# A helical minibinder on the sheet and tail of a ThiamineS protein

The binder covered an exposed, partly hydrophobic face of the β-sheet of a ThiamineS protein from Bacillota, along with a short helix at one edge and the C-terminal tail at another.

Target sequence: MTIYLPTPLRRHAGGAREVEVSGSTIREVFTGLKENYPDLASQLWDDEADDLKKYLSVFLNDENVRNLQGPDTPVGEKDEISVIPAIAGGSR

Starting binder, 63 residues: SPVRALREMDARQFERFRRALDAYRRNGGRFDDEEREAFLRVAPSISPRMLERMVRFFARNLQ

Co-folded model of the target and the binder:
Amino acid sequence: MTIYLPTPLRRHAGGAREVEVSGSTIREVFTGLKENYPDLASQLWDDEADDLKKYLSVFLNDENVRNLQGPDTPVGEKDEISVIPAIAGGSR
Amino acid sequence: SPVRALREMDARQFERFRRALDAYRRNGGRFDDEEREAFLRVAPSISPRMLERMVRFFARNLQ
């Protein structure tokens, strides 16, 4: 499945607009980035909280995962994951 | 979809959209005319109605 990156995050994936990933939950997908995209993973995942970065919104298709099961939200191969850095409290 | 439209923006468009959304939220759900016009100048392919739809969508769906 594919994680789509907005312009401000693409530098952490070598300029790529999207990255291919695998996993059965949001947690597995985002922690799995560490193997091929460690810099990107460090921008998106908070190891201490065992959760997505607080300033990050992640959409599974058109639904915010915080309105679903958060990091435990199940994902499938045809799903589209979109990452949007926080607008609440300012930008980075 | 608003999500797909957002991820297609370049850096300049994304920054202007972010500013329009932030102003909308700070104005209690009212559009700021200056920020709206500034966005439309850098994204001429997006209609004013589409911009407003995107802003309302993300205001409801971002944390």

The binder's first helix lay across target Y4 and I84, its second met P85 and I87, and its fourth covered F59. All structures were predicted, and every effect on binding was judged from a model's assessment of the interface, without measurement. Each mutant was made from the baseline, the best design up to that point, and compared with it. Changes always refer to binder positions.

## Helix 1 and the turn into helix 2

Changing R to K at position 4 left predicted binding essentially unchanged. Both cationic side chains formed a salt bridge from helix 1 to target E80, so lysine apparently sufficed. The baseline stayed.

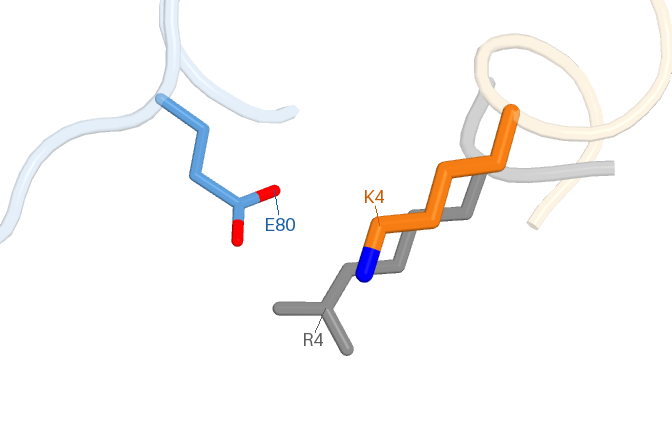
R to K at position 4 near target E80, with the old side chain gray, the new one orange and target residues blue. Each close-up shows one of several predicted models, with close polar atoms joined by dashes; the text follows the consensus of the predictions, so the two can differ.

A to D at position 11, early in helix 2, was computed to be about neutral and was not kept. Alanine had grazed target T7, whereas aspartate packed against it and made a hydrogen bond. Lost contacts, from binder E8 to target R17 and binder F58 to target I84, may have offset this.

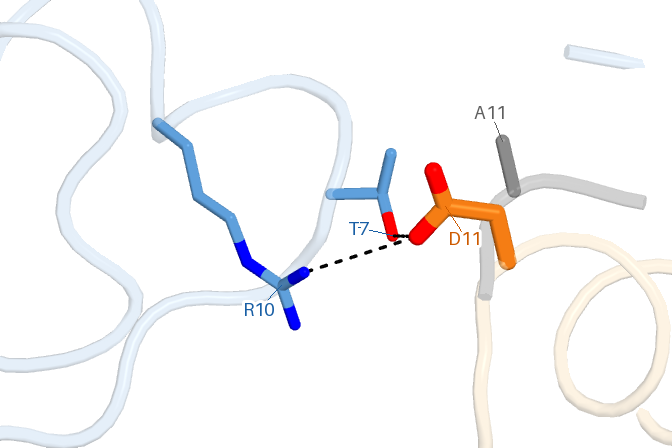
A to D at position 11, with target T7 and R10.

A mutant combining R to K at position 4, R to A at 7 and E to D at 8 improved predicted binding and became the baseline. Binder R7 had reached target R10, E80 and S82. Alanine gave up those links but stayed against target Y4, and its backbone hydrogen-bonded to target T7. Binder D8 traded the glutamate's salt bridge with target R17 for one with R10 and hydrogen-bonded to Y4 and T7, while binder K4 added packing on Y4. Shorter side chains may have let the helix sit closer, though no single change could be credited.

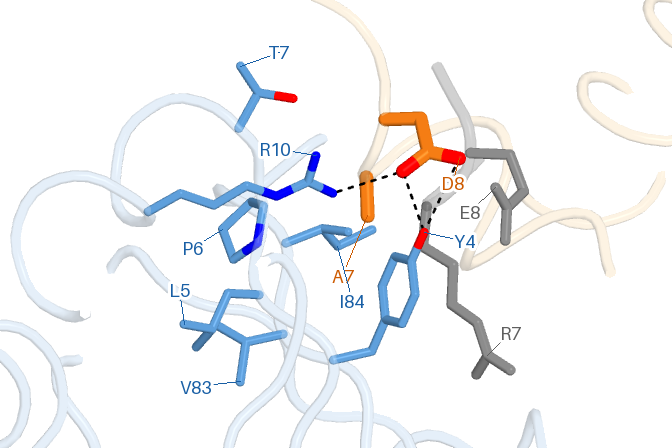
R to A at position 7 and E to D at 8, with target Y4, T7, R10 and I84.

Predicted binding was greatly reduced by D to I at position 8 with D to E at 22. Isoleucine, unable to form side-chain hydrogen bonds or salt bridges, only brushed target R10 and R17, and binder A7 lost its bonds to target T7. Position 22 made no steady contact either way, so position 8 was the likelier cause. Both changes were dropped.

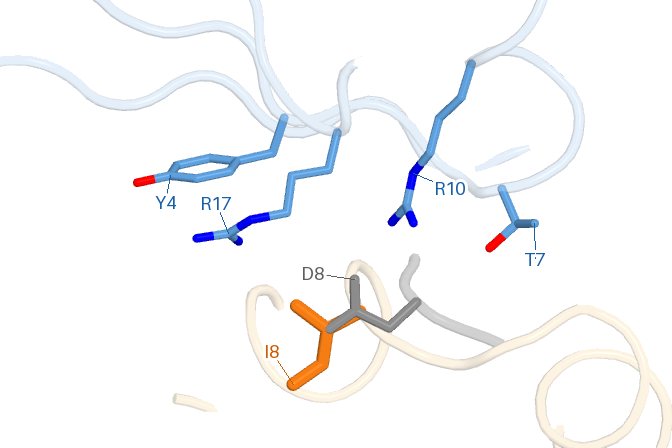
D to I at position 8, with target Y4, T7, R10 and R17.

## Helices 2 to 4 and the target's tail

D to A at position 22 was computed to be favorable and was carried forward. Neither residue steadily touched the target, so contacts did not explain the gain. Alanine's preference for helices may have helped helix 2.

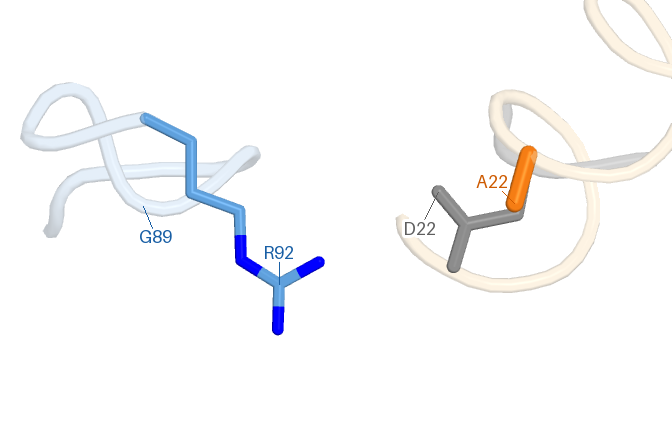
D to A at position 22, with target G89 and R92.

Together, V to I at position 3, F to L at 57 and L to I at 62 reduced predicted binding, and the baseline stood. Binder I3 extended its packing from target F59 to D62 and I84. In helix 4, however, L57 kept target F59 but lost D62, and I62 barely reached target I87, where leucine had packed on I87 and A88. The losses in helix 4 plausibly outweighed the gain.

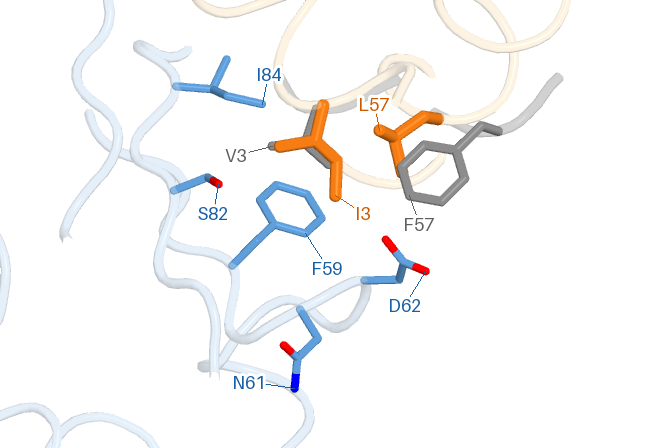
V to I at position 3 and F to L at 57, with target F59, D62 and I84.

With M to L at position 9 and A to D at 11, predicted binding improved, giving a new baseline. Binder L9, in the loop after helix 1, grazed target T7 as methionine had, and now P8 too. Binder D11 also grazed target P8, where alanine had no steady contact. Such light touches hardly explained the result.

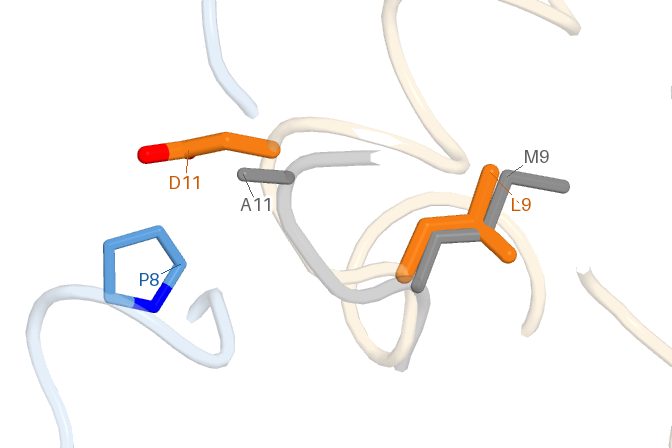
M to L at position 9 and A to D at 11, with target P8.

The combination of R to Y at position 18, L to I at 62 and Q to M at 63 was computed to be strongly unfavorable and was discarded. Tyrosine packed on target I87, replacing arginine's hydrogen bond to that residue's backbone. Binder I62 lost leucine's packing on target I87, and position 63 had no steady contact before or after. Isoleucine at 62 had again fitted poorly, but its share of the loss was unknown.

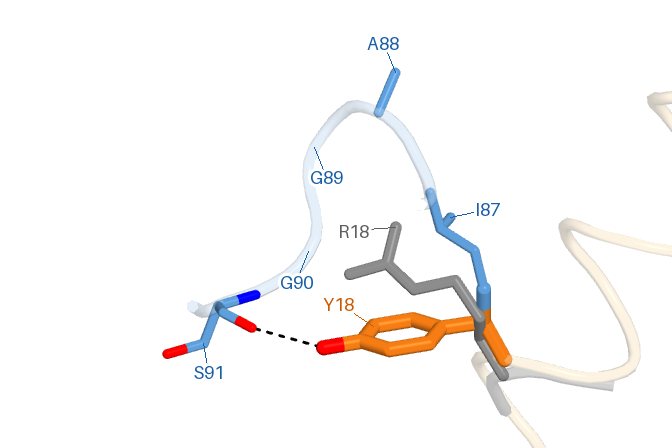
R to Y at position 18, with target I87, A88 and G89.

Changing D to E at position 8, F to L at 14 and V to T at 42 sharply reduced predicted binding, so none was kept. Glutamate retained the polar contacts and added target R17, but no longer packed on Y4. Binder L14 held target P85 but lost I87, while position 42 in helix 3 stayed out of contact. An extra salt bridge apparently could not offset lost packing or a more polar helix 3.

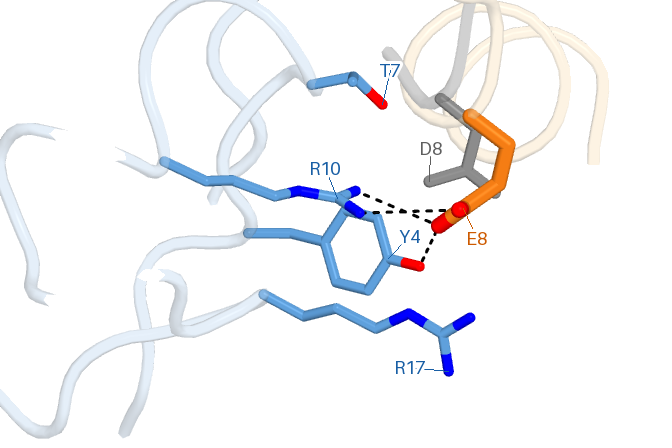
D to E at position 8, with target Y4, T7, R10 and R17.

E to V at position 35 was computed to be unfavorable and was set aside. This helix 3 site had no steady target contact in either form. Binder F58 lost its packing on target F59, hinting at an indirect effect, perhaps from valine's weaker preference for helices.

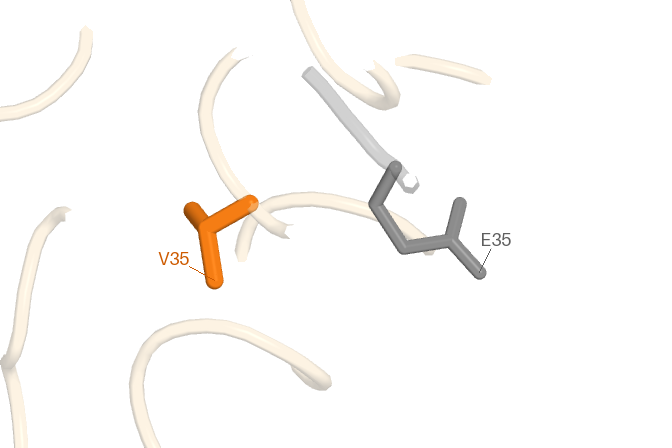
E to V at position 35, with the old binder laid onto the new pose and no target residue close enough to draw.

## The hydrophobic patch around target F59 and P85

Predicted binding improved with V to L at position 3, S to D at 45 and L to V at 62, and this mutant became the baseline. Binder L3 reached beyond target F59 to D62 and I84, and V62 packed on target F59 and A86 in place of I87. Binder N61 regained contacts with target F59 and N64, while loop position 45 made none. Fuller cover of F59 probably helped, even though binder K4 lost its salt bridge to target E80.

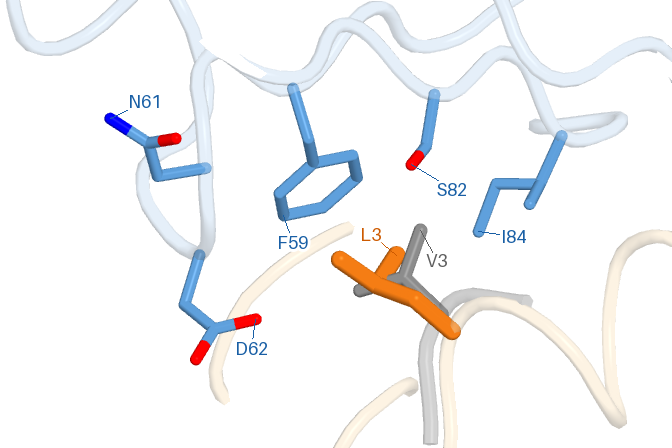
V to L at position 3, with target F59, D62 and I84.

On its own, F to A at position 14 reduced predicted binding and was not retained. The phenyl ring had packed on target P85, a common pairing of aromatic and proline rings. Alanine made no steady contact, presumably being too short.

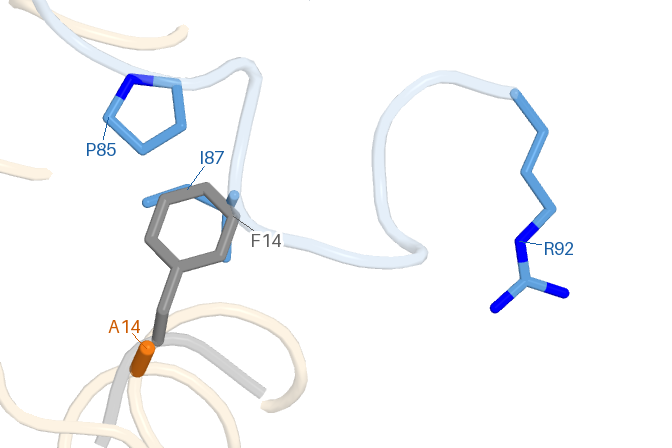
F to A at position 14, with target P85, I87 and R92.

A mutant with F to Y at position 14, F to M at 57 and V to L at 62 was computed to be highly unfavorable, leaving the baseline in place. Tyrosine added packing on target I87 and hydrogen bonds to the backbone of P85 and A86. But binder M57 and L62 both left target F59, the latter for I87, and binder L3 and L6 lost target I84. The new bonds seemingly did not repay this disturbance of the sheet contacts.

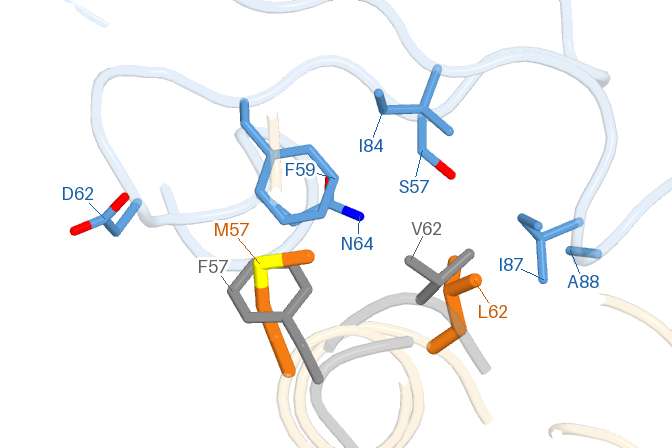
V to L at position 62 and F to M at 57, with target F59, I84 and I87.

S to T at position 1, D to E at 8 and V to F at 62 greatly reduced predicted binding and were dropped. Threonine lost serine's hydrogen bond to target D62, and glutamate again failed to pack on target Y4. Binder F62 kept target F59 but exchanged A86 for S57. Any of these could have contributed.

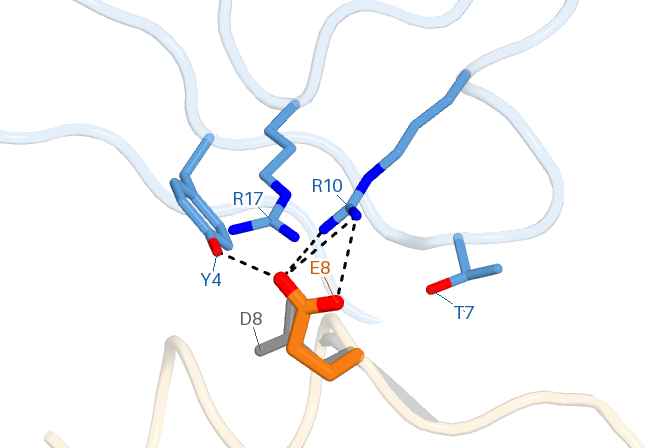
D to E at position 8, with target Y4, T7, R10 and R17.

## The contacts at target Y4 and along the tail

Predicted binding was much reduced by A to V at position 7, D to K at 11 and R to F at 18, none of which was kept. Valine added packing on target I84 but weakened the hydrogen bonding to T7, and binder D8 lost its bond to target Y4, suggesting crowding. Lysine grazed target P8 but lost aspartate's light touch on R92, a like charge. Phenylalanine packed on target P85, A86 and I87 instead of A88.

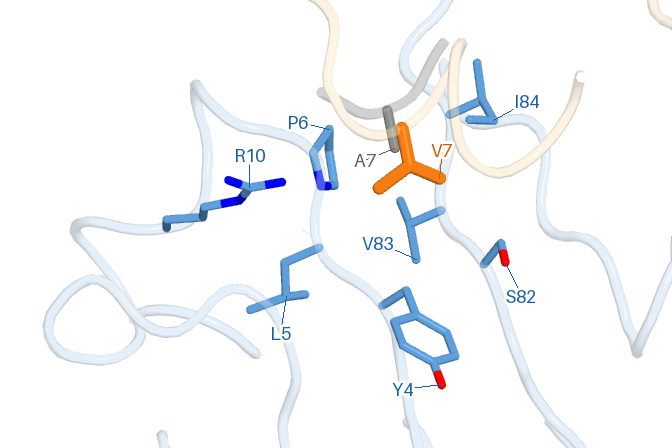
A to V at position 7, with target Y4, P6, R10 and I84.

A to S at position 7, F to R at 57 and F to H at 58 were together computed to be strongly unfavorable and were discarded. The complex could not be modelled reliably, so the new contacts were unknown. More polar groups had replaced side chains resting on target Y4, F59, I84 and A86, a likely mismatch for that surface.

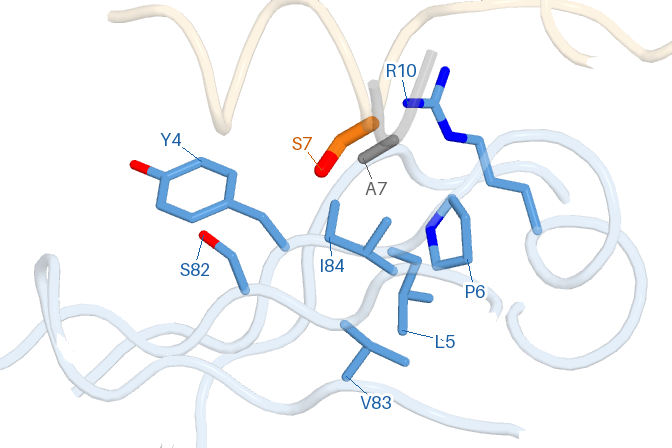
A to S at position 7, with target Y4, P6, R10 and I84.

For A to L at position 7, F to W at 14 and V to I at 42, predicted binding was greatly reduced, and the baseline held. No dependable binding arrangement emerged. Position 42 had been out of contact, so added bulk against target Y4 or P85 was a plausible cause.

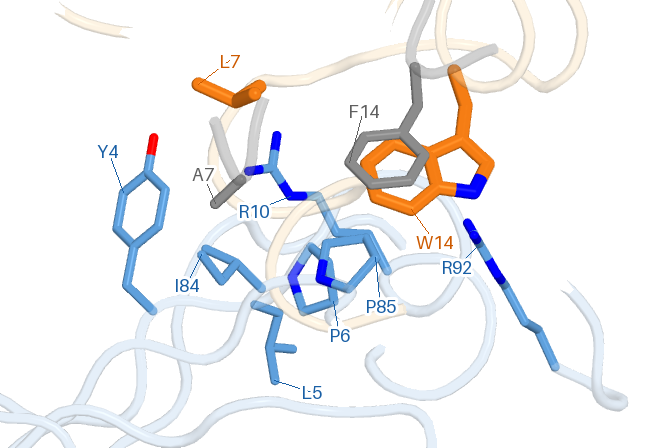
A to L at position 7 and F to W at 14, laid onto the earlier design's pose, with target Y4, I84 and P85.

The pair L to P at position 9 and F to V at 14 was computed to be very unfavorable and was not adopted. The binder's placement was uncertain. Valine removed the ring that had met target P85, and proline may have distorted the loop beside target T7 and P8.

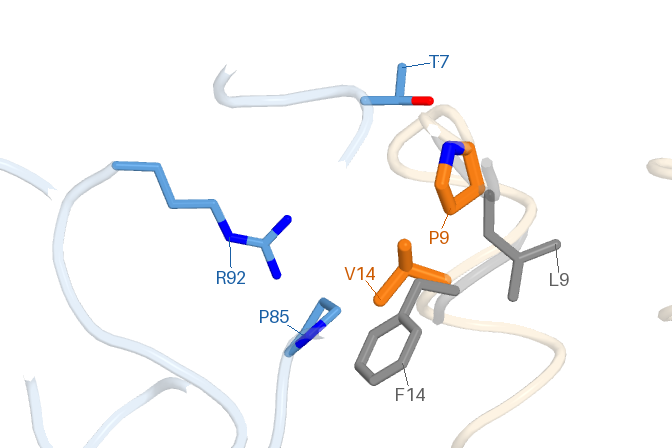
F to V at position 14 and L to P at 9, laid onto the earlier design's pose, with target T7, P85 and R92.

R to Y at position 18, made alone, improved predicted binding and was kept. Arginine had packed on target A88, whereas tyrosine covered both I87 and A88, and binder F14 gained the same contacts. The neighboring rings appeared to form a shared surface for the nonpolar tail. The earlier loss with this change therefore probably reflected its companions or the different baseline.

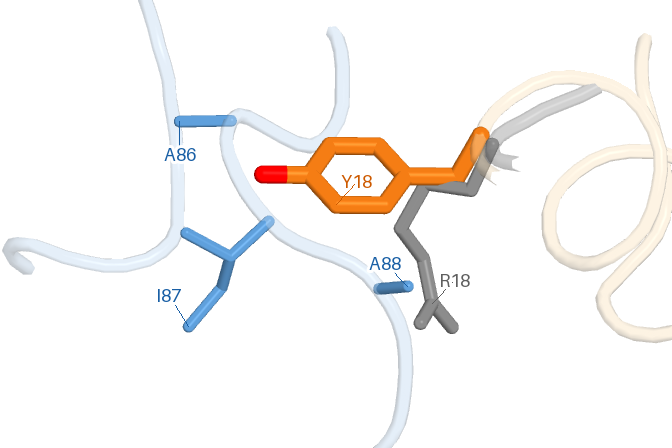
R to Y at position 18, with target A86, I87 and A88.

## The interface as a whole

That mutant was the best overall, with a confidently modelled interface and predicted binding far better than at the start.

Final binder: SPLKALADLDDRQFERFYRALAAYRRNGGRFDDEEREAFLRVAPDISPRMLERMVRFFARNVQ

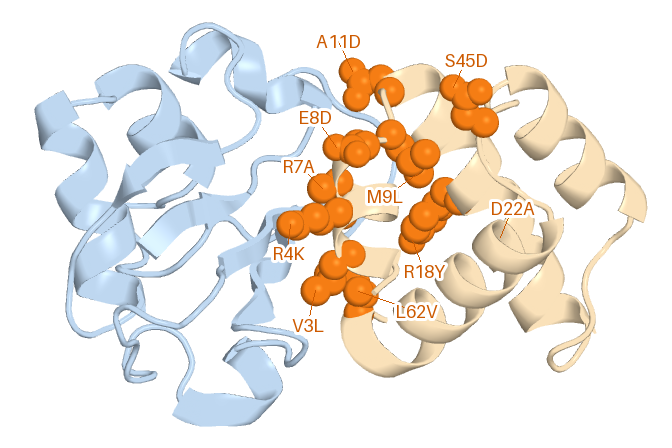
The final complex, with the target pale blue, the binder pale orange and side chains that differ from the start as orange spheres.

Near target Y4, T7 and R10, the predictions favored alanine at binder position 7 and aspartate at 8, a compact pair combining backbone hydrogen bonds with a salt bridge. Over target F59, I84 and A86, they favored nonpolar cover from binder L3, L6, F57, F58 and V62. Along target P85, I87 and A88, they favored the rings of binder F14 and Y18. At the rim, binder D11 ended up paired with target R92, while the salt bridge to target E80 appeared dispensable.

The predictions argued against shrinking position 14 and against valine at 35. More tentatively, because these changes came in groups, they disfavored replacing binder A7 or D8, giving up the phenylalanines at 57 and 58, and placing isoleucine or phenylalanine at 62.